Researcher: The target is a fimbrial-type adhesion domain-containing protein from Gammaproteobacteria, and the binder is a 69-residue minibinder.

Target: MKLTKIAAVVILAGTLSSFAQAQDQGHGSVTFTGSIIDAACSIANGKQDVYLGEISNAALAANSNTGNSTPVNFTIDLQNCDASAGHVSTTFSGAVDANDTTKTHLGITGTGSGAGIVLTDGAGKPITLGAATAPQDLQEGNNTLLFSAYLQGDGASAVIVPGEFTAIADFTLDYN

Starting binder: SKAQLERYLAFYRMMLELAKKQAAAGLMTKQQARVFLKNFQKYLEKAEDPELKEVFRQQIQFYEEFLAQ

Here is the predicted structure of the unmutated complex.
């Protein structure tokens, strides 16, 4: 307890008395901010909302409740890439759809149920949550990583309940 | 780069083919088509490459025709 009082006195003694500068002919400050990063690229759109639209129950119920909504594209936009980075792979993670026996689909929450989200890479190949995508070659400067997302019904024993849904996925980039 | 452009073109052509299949099956809503139309109109505004612009125009034309039905 007694050591805390000594620290407070030292802090007060170090303050600049800007009050003594009332007679100067002008002064100001310029603040410079930025970051030094240890990543091959900067991410321009690290947080984004992807709206899948209003999806008909018929789309999901097709083929014994394994039907798909129309895929919606989304991107991860990379800037200032160092060409020496070579390649990048993406890993998506999030809550797995509990009713998906493959354990690869992203789970949804909300009033709607009976479906999960499938993510695909730029070739349209479904992405397994937690697994890295095929590497994509990087060019110096700007690179765009292409993905899509769609709902898929949970299968033959699913009960598709109309309603609103939300899902959250995190991504990690691996430069190699 | 040319390789990167070819990947973008292939991706968006694939997306259009998937949309056509869903529409032909009666499984695309008009609300979704309006969202897609708006998104590809924005993509067209930002695109600089002529081939990429043409792919986005094809998307826009498809969704406009779908909505006119």
């Amino acid at each position: 307890m007694k050591l805390t009082k000594i620290a407070a006195v030292v802090i007060l003694a170090g303050t600049l008395s800007s009050f003594a500068q009332a007679q100067d002919q002008g002064h100001g400050s310029v603040t410079f901010t930025g970051s030094i990063i240890d990543a091959a690229c900067s991410i321009a759109n690290g947080k984004q909302d992807v709206y899948l639209g209003e999806i008909s129950n018929a789309a999901l119920a097709a083929n014994s409740n394994t039907g798909n909504s129309t895929p919606v594209n989304f991107t991860i936009d990379l800037q200032n890439c160092d060409a020496s980075a070579g390649h990048v792979s993406t890993t998506f993670s999030g809550a797995v759809d509990a009713n998906d026996t493959t354990k690869t689909h992203l789970g949804i929450t909300g009033t709607g149920s009976g479906a999960g989200i499938v993510l695909t890479d730029g070739a349209g190949k479904p992405i397994t949550l937690g697994a890295a995508t095929a590497p994509q070659d990087l060019q110096e400067g700007n690179n765009t990583l292409l993905f899509s997302a769609y709902l898929q019904g949970d299968g033959a024993s699913a009960v598709i309940v109309p309603g609103e849904f939300t899902a959250i996925a995190d991504f990690t980039l691996d430069y190699n | 780069s040319k390789a990167q452009l070819e990947r973008y073109l292939a991706f968006y052509r694939m997306m259009l083919e998937l949309a056509k299949k869903q529409a032909a099956a009666g499984l695309m809503t008009k609300q979704q088509a309006r969202v897609f139309l708006k998104n590809f109109q924005k993509y067209l505004e930002k695109a600089e490459d002529p081939e990429l612009k043409e792919v986005f125009r094809q998307q826009i034309q498809f969704y406009e025709e779908f909505l006119a039905q």

Where do they meet?

Modeller: The site spans the target strands carrying Asn73 and Leu146, nearby loops including Thr70 and Pro71, and a helical patch at Ala58 and Ala59. The binder covers it with two helices and their connecting loop. All structures and binding effects here are computed predictions, and none is measured.

Researcher: What do Q22K in the binder's first helix and Q32E in its second do together?

Modeller: The modelled interaction gets much weaker. The original Gln22 and Gln32 hydrogen-bond to the backbone of target Asn68 and Leu52, respectively. Charged replacements may disrupt those bonds, but this design has no reliable pose, and neither substitution can be blamed alone.

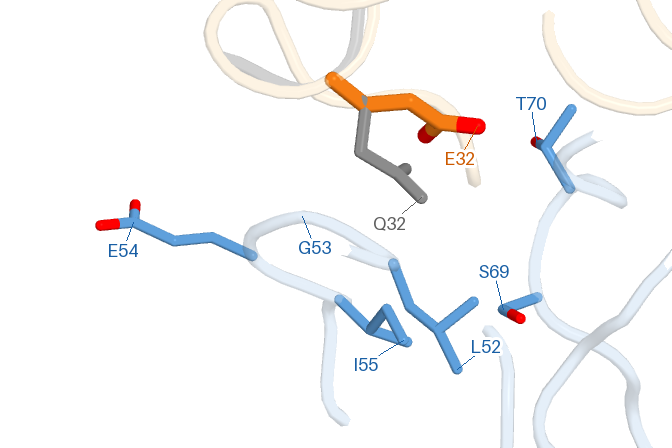
Q32E, overlaid on the earlier pose near target Leu52, Gly53 and Glu54, with the old side chain gray, the new one orange and target residues blue. Only one of the repeated predictions is pictured each time, with dashes for its possible hydrogen bonds; the text follows the consensus of the predictions, so the two can differ.

Researcher: And Q31K, in the second helix?

Modeller: It gives a far weaker modelled interaction than the start. Binder Gln31 hydrogen-bonds to target Tyr51 and the Glu54 backbone. An amide both donates and accepts hydrogen bonds, whereas lysine only donates, which may matter here, although the new placement is uncertain.

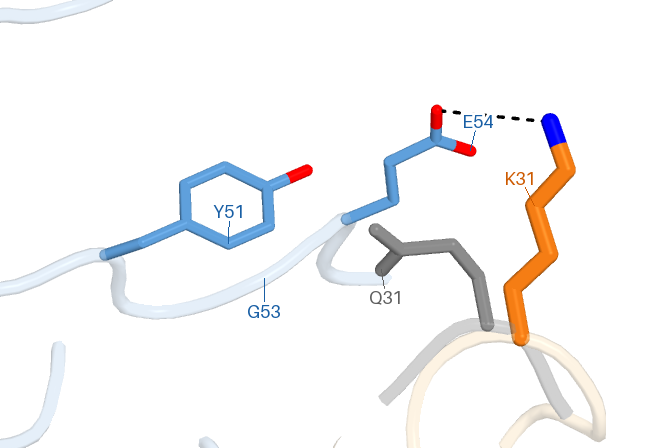
Q31K beside target Tyr51, Gly53 and Glu54.

Researcher: What about L27V, in the connecting loop?

Modeller: The predicted interaction weakens. Binder Leu27 rests against target Ala58 and Ala59. The shorter valine may not reach them as well, but there is no dependable pose to confirm that.

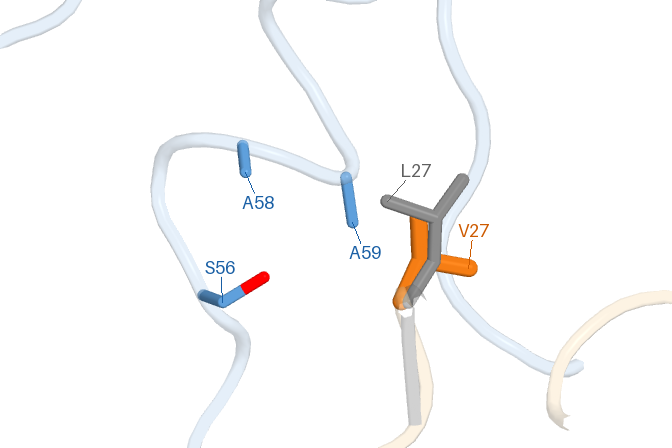
L27V near target Ser56, Ala58 and Ala59.

Researcher: How does M14W, in the first helix, fare?

Modeller: Modelled binding is weaker. Binder Met14 lies against Ala123 and Gly124 in a target loop. A rigid, bulky indole may fit there less easily than flexible methionine, though its contacts are unresolved.

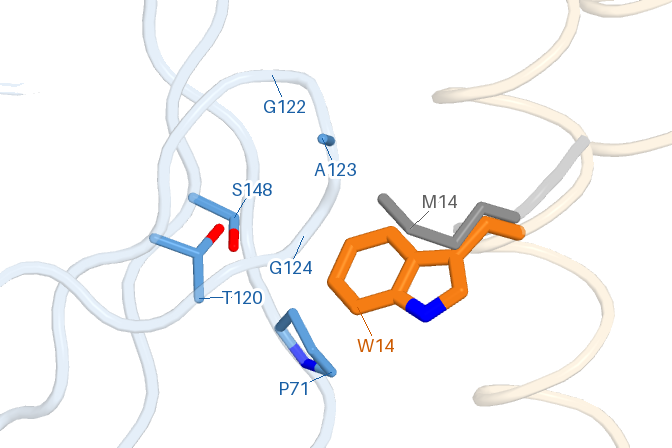
M14W by target Gly122, Ala123 and Gly124.

Researcher: Suppose Q22K is paired with the loop substitution M28S?

Modeller: The modelled interaction weakens sharply, so the start remains the best design so far. Binder Gln22 and Met28 both lean on target Thr70, while the variant cannot be placed confidently. Both designs containing Lys22 fare badly, which casts suspicion on it without isolating it.

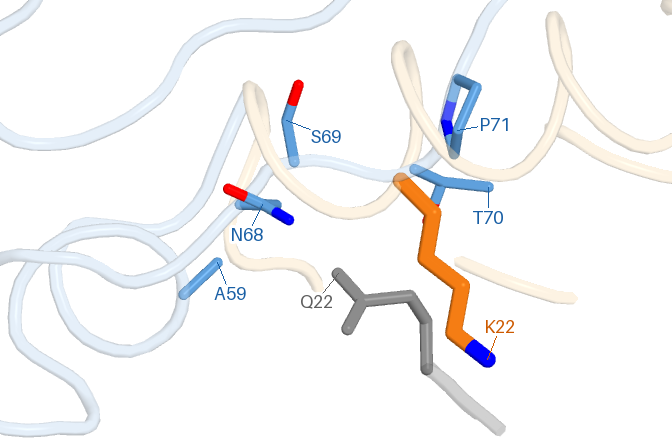
Q22K, overlaid on the earlier pose near target Asn68 and Thr70.

Researcher: What about Q32E with Y43K, both in the second helix?

Modeller: The modelled interaction gets stronger, and both are carried forward. Binder residue 32 trades its hydrogen bond to the target's Leu52 backbone for packing against Ile55. Binder Tyr43 hydrogen-bonds to target Asn73, which Lys43 only grazes. These contacts do not explain the gain, but Glu32 is evidently tolerated in this pairing.

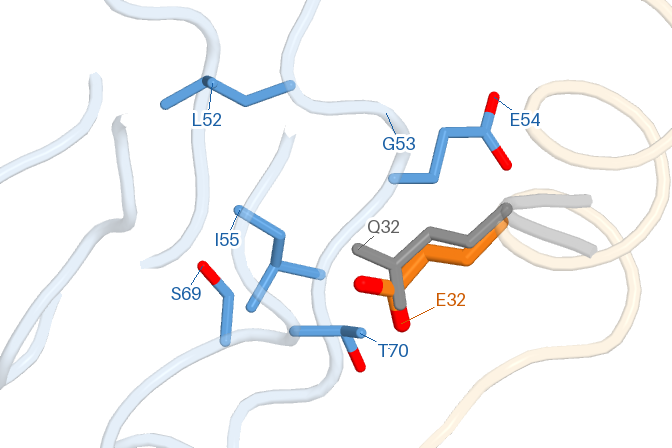
Q32E among target Leu52, Glu54, Ile55 and Thr70.

Researcher: What does Y8E, in the first helix, do to that design?

Modeller: It strengthens the predicted interaction and joins the best design so far. Glu8 keeps tyrosine's contact with target Leu146 but loses its hydrogen bond to the Thr144 backbone. Binder Gln4 now bonds to that backbone instead of target Asn143, and binder Tyr12 gains contact with target Asn73. The benefit may come from these neighbours resettling.

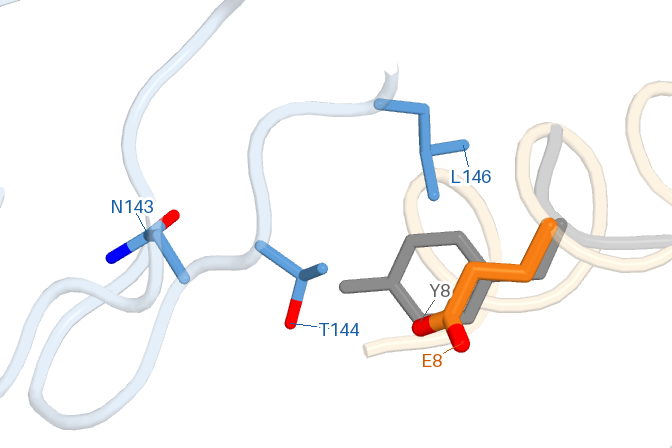
Y8E beside target Asn143, Thr144 and Leu146.

Researcher: And Q22I with F36N, one in each helix?

Modeller: Predicted binding is about the same, so neither is kept. Ile22 still touches target Thr70, but its side chain cannot hydrogen-bond to Asn68. Asn36 exchanges phenylalanine's packing across target Thr70, Pro71 and Val72 for a bond to the Pro71 backbone, while binder Glu32 gains bonds to Thr70. Gains and losses may cancel.

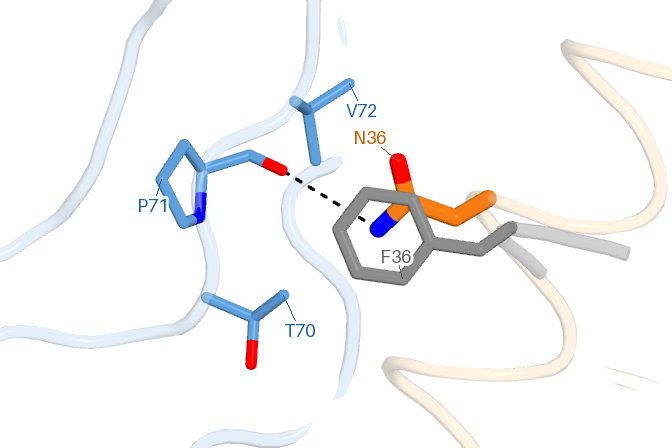
F36N next to target Thr70, Pro71 and Val72.

Researcher: How about F11Y and V35Y, again one in each helix?

Modeller: Together they make the modelled interaction much weaker. Binder Phe11 nestles among target Asn73, Gly122, Leu146 and Phe147, and binder Val35 meets target Tyr51. An added hydroxyl could be costly to bury at 11, or a ring too large at 35. With no trustworthy pose, both remain guesses.

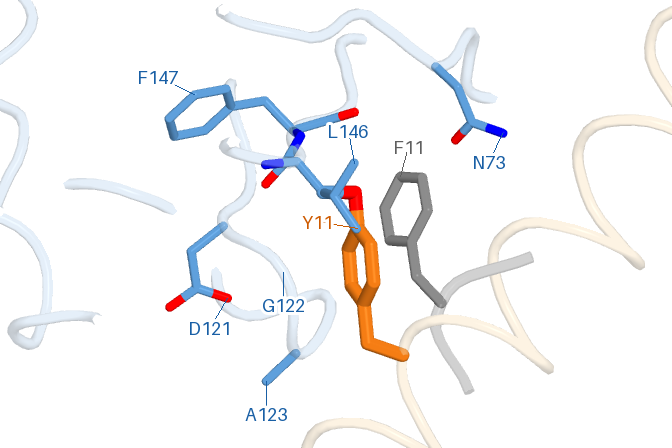
F11Y amid target Asn73, Gly122, Leu146 and Phe147.

Researcher: What happens with R7Q in the first helix and L27G in the loop?

Modeller: The computed interaction is weaker. Binder Arg7 packs against target Gln136, which Gln7 merely brushes. Gly27, lacking a side chain, gives up leucine's packing on target Ala58 and Ala59. That agrees with the valine result, although either substitution could contribute.

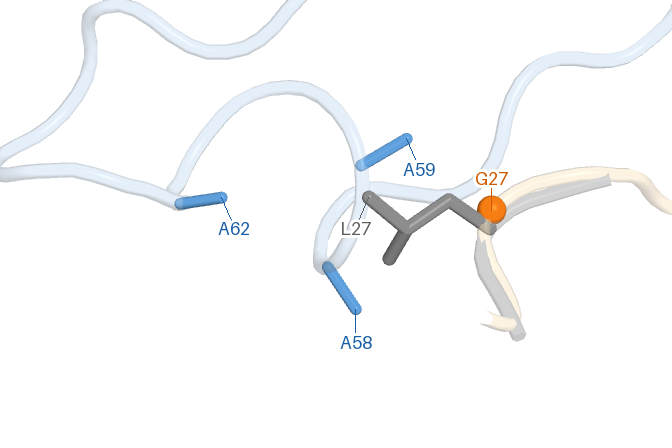
L27G opposite target Ala58, Ala59 and Ala62.

Researcher: And L27F, together with F40Y in the second helix?

Modeller: This pair makes the modelled interaction stronger, giving a new best design so far. Phe27 covers target Ala58 and Ala59 and also reaches Ala62. Where Phe40 hardly meets target Asn73, Tyr40 hydrogen-bonds to it, as binder Lys43 now does. Wider nonpolar coverage and the new polar contacts may both help.

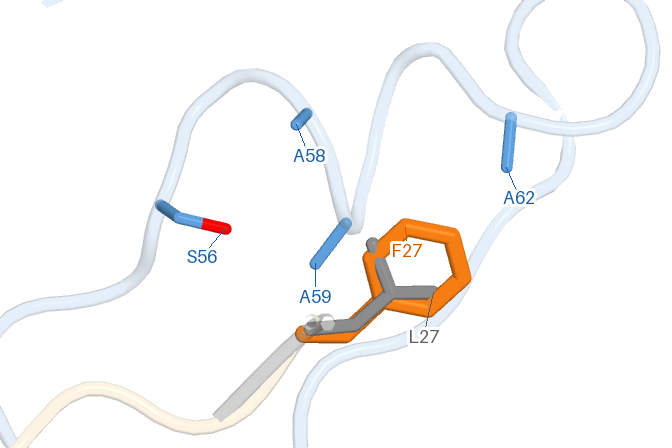
L27F opposite target Ala58, Ala59 and Ala62.

Researcher: What do M15E and A19L do in the first helix?

Modeller: Predicted binding becomes far weaker. Binder Met15 lies across target Pro71, Asn73 and Ser148, while binder Ala19 just skims target Thr70. Burying a charge or crowding that loop could be responsible, but the variant's position is too uncertain to tell.

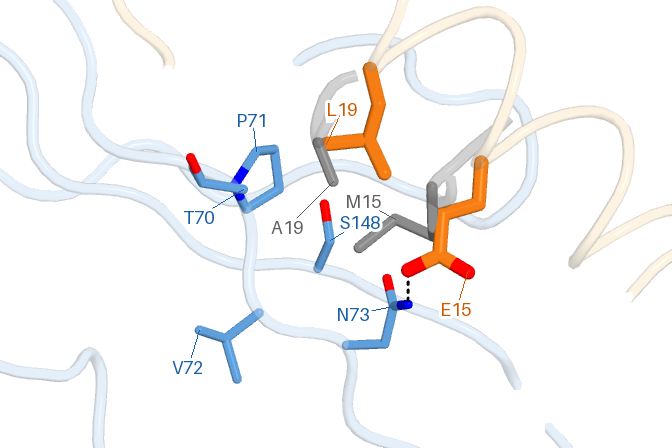
M15E and A19L near target Thr70, Pro71, Asn73 and Ser148.

Researcher: How does Y40Q compare?

Modeller: The modelled interaction holds about level, and Tyr40 stays. Gln40 also hydrogen-bonds to target Asn73, suggesting that a polar partner matters more here than a ring. Elsewhere, binder Lys43 loses its bond to Asn73, while binder Gln4 gains one to target Thr144.

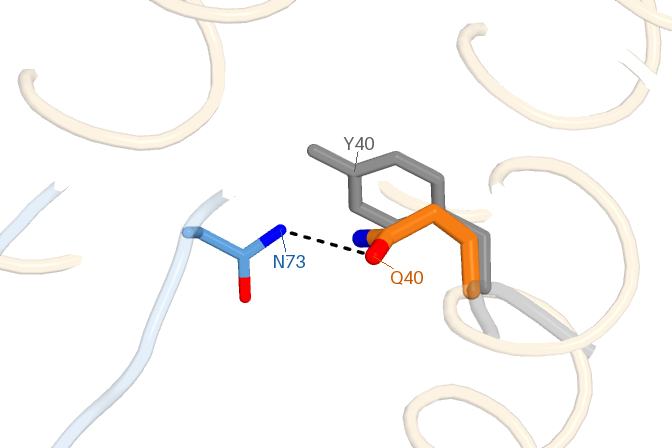
Y40Q facing target Asn73.

Researcher: What about F36W?

Modeller: It greatly weakens the predicted interaction. Phe36 covers target Thr70, Pro71 and Val72, whereas Trp36 sits on Val72 and Asn73. Binder Thr29 and Glu32 also lose their packing against target Ser56 and Ile55, respectively, so the larger ring may push this part of the binder out of place.

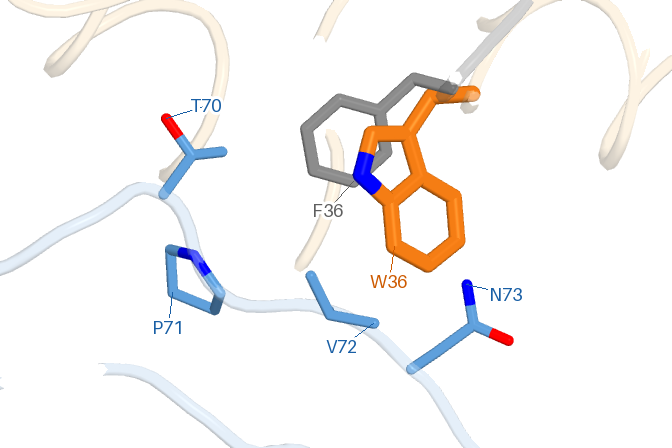
F36W alongside target Thr70, Pro71, Val72 and Asn73.

Researcher: And Y12F, in the first helix?

Modeller: Modelled binding is essentially unchanged, and Tyr12 is retained. Either ring rests against target Asn73, so the hydroxyl appears to add little.

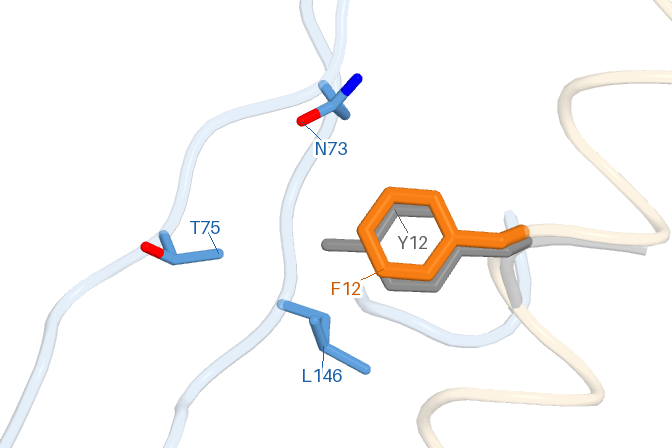
Y12F near target Asn73, Thr75 and Leu146.

Researcher: What does F36N do alone on the best design so far?

Modeller: The modelled interaction gets stronger, and the substitution is kept. Asn36 only lightly contacts target Thr70, Pro71 and Val72, where phenylalanine packs. However, binder Glu32 now hydrogen-bonds to both the backbone and side chain of Thr70, while binder Gln31 loses its bonds to target Tyr51 and Glu54. Glu32 gains these bonds in both Asn36 designs, suggesting that the smaller residue makes room for it. The earlier, neutral result may reflect Q22I or the different residues at 27 and 40.

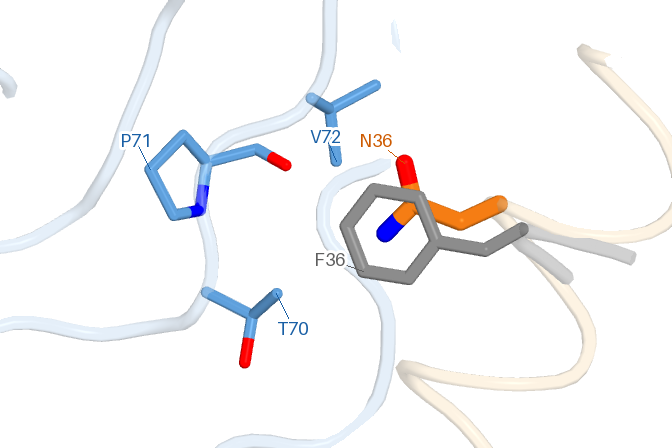
F36N beside target Thr70, Pro71 and Val72.

Researcher: Which design is best overall?

Modeller: The one carrying Y8E, L27F, Q32E, F36N, F40Y and Y43K. Its modelled interaction is much stronger than the start's, and its interface is predicted with confidence.

Its sequence: SKAQLERELAFYRMMLELAKKQAAAGFMTKQEARVNLKNYQKKLEKAEDPELKEVFRQQIQFYEEFLAQ

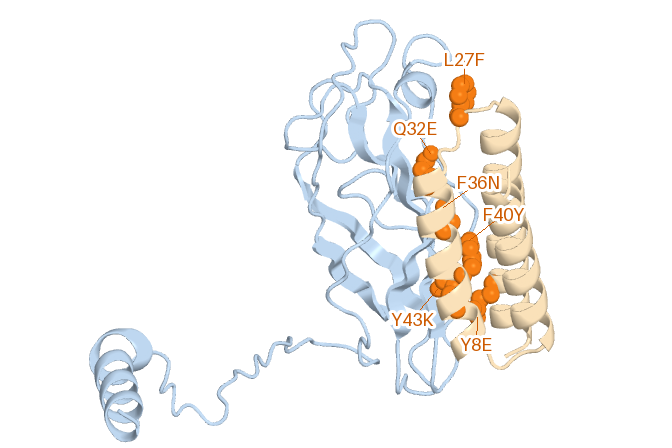
The whole complex, with the target pale blue, the binder pale orange and side chains that differ from the start as orange spheres.

Researcher: So what does this target want from a binder?

Modeller: The predictions favor a nonpolar face on the first helix, with Phe11, Met14, Met15 and Leu18 covering the target around Pro71, Ala123 and Leu146. They also appear to favor a large hydrophobic residue at binder position 27, against the target's alanine patch.

Around those, they favor hydrogen-bonding side chains: Gln4 for the target's Thr144 backbone, Gln22 for its Asn68 backbone, Glu32 for its Thr70, and tyrosine or glutamine at 40 for its Asn73. In the binder, glutamate is preferred to tyrosine at 8, and asparagine to either ring tried at 36, while 12 accepts tyrosine or phenylalanine.

They disfavor tryptophan at 14 or 36, lysine at 31 and small residues at 27. Lys22, Glu15 with Leu19, and Tyr11 with Tyr35 also look worth avoiding, though that evidence comes only from paired substitutions.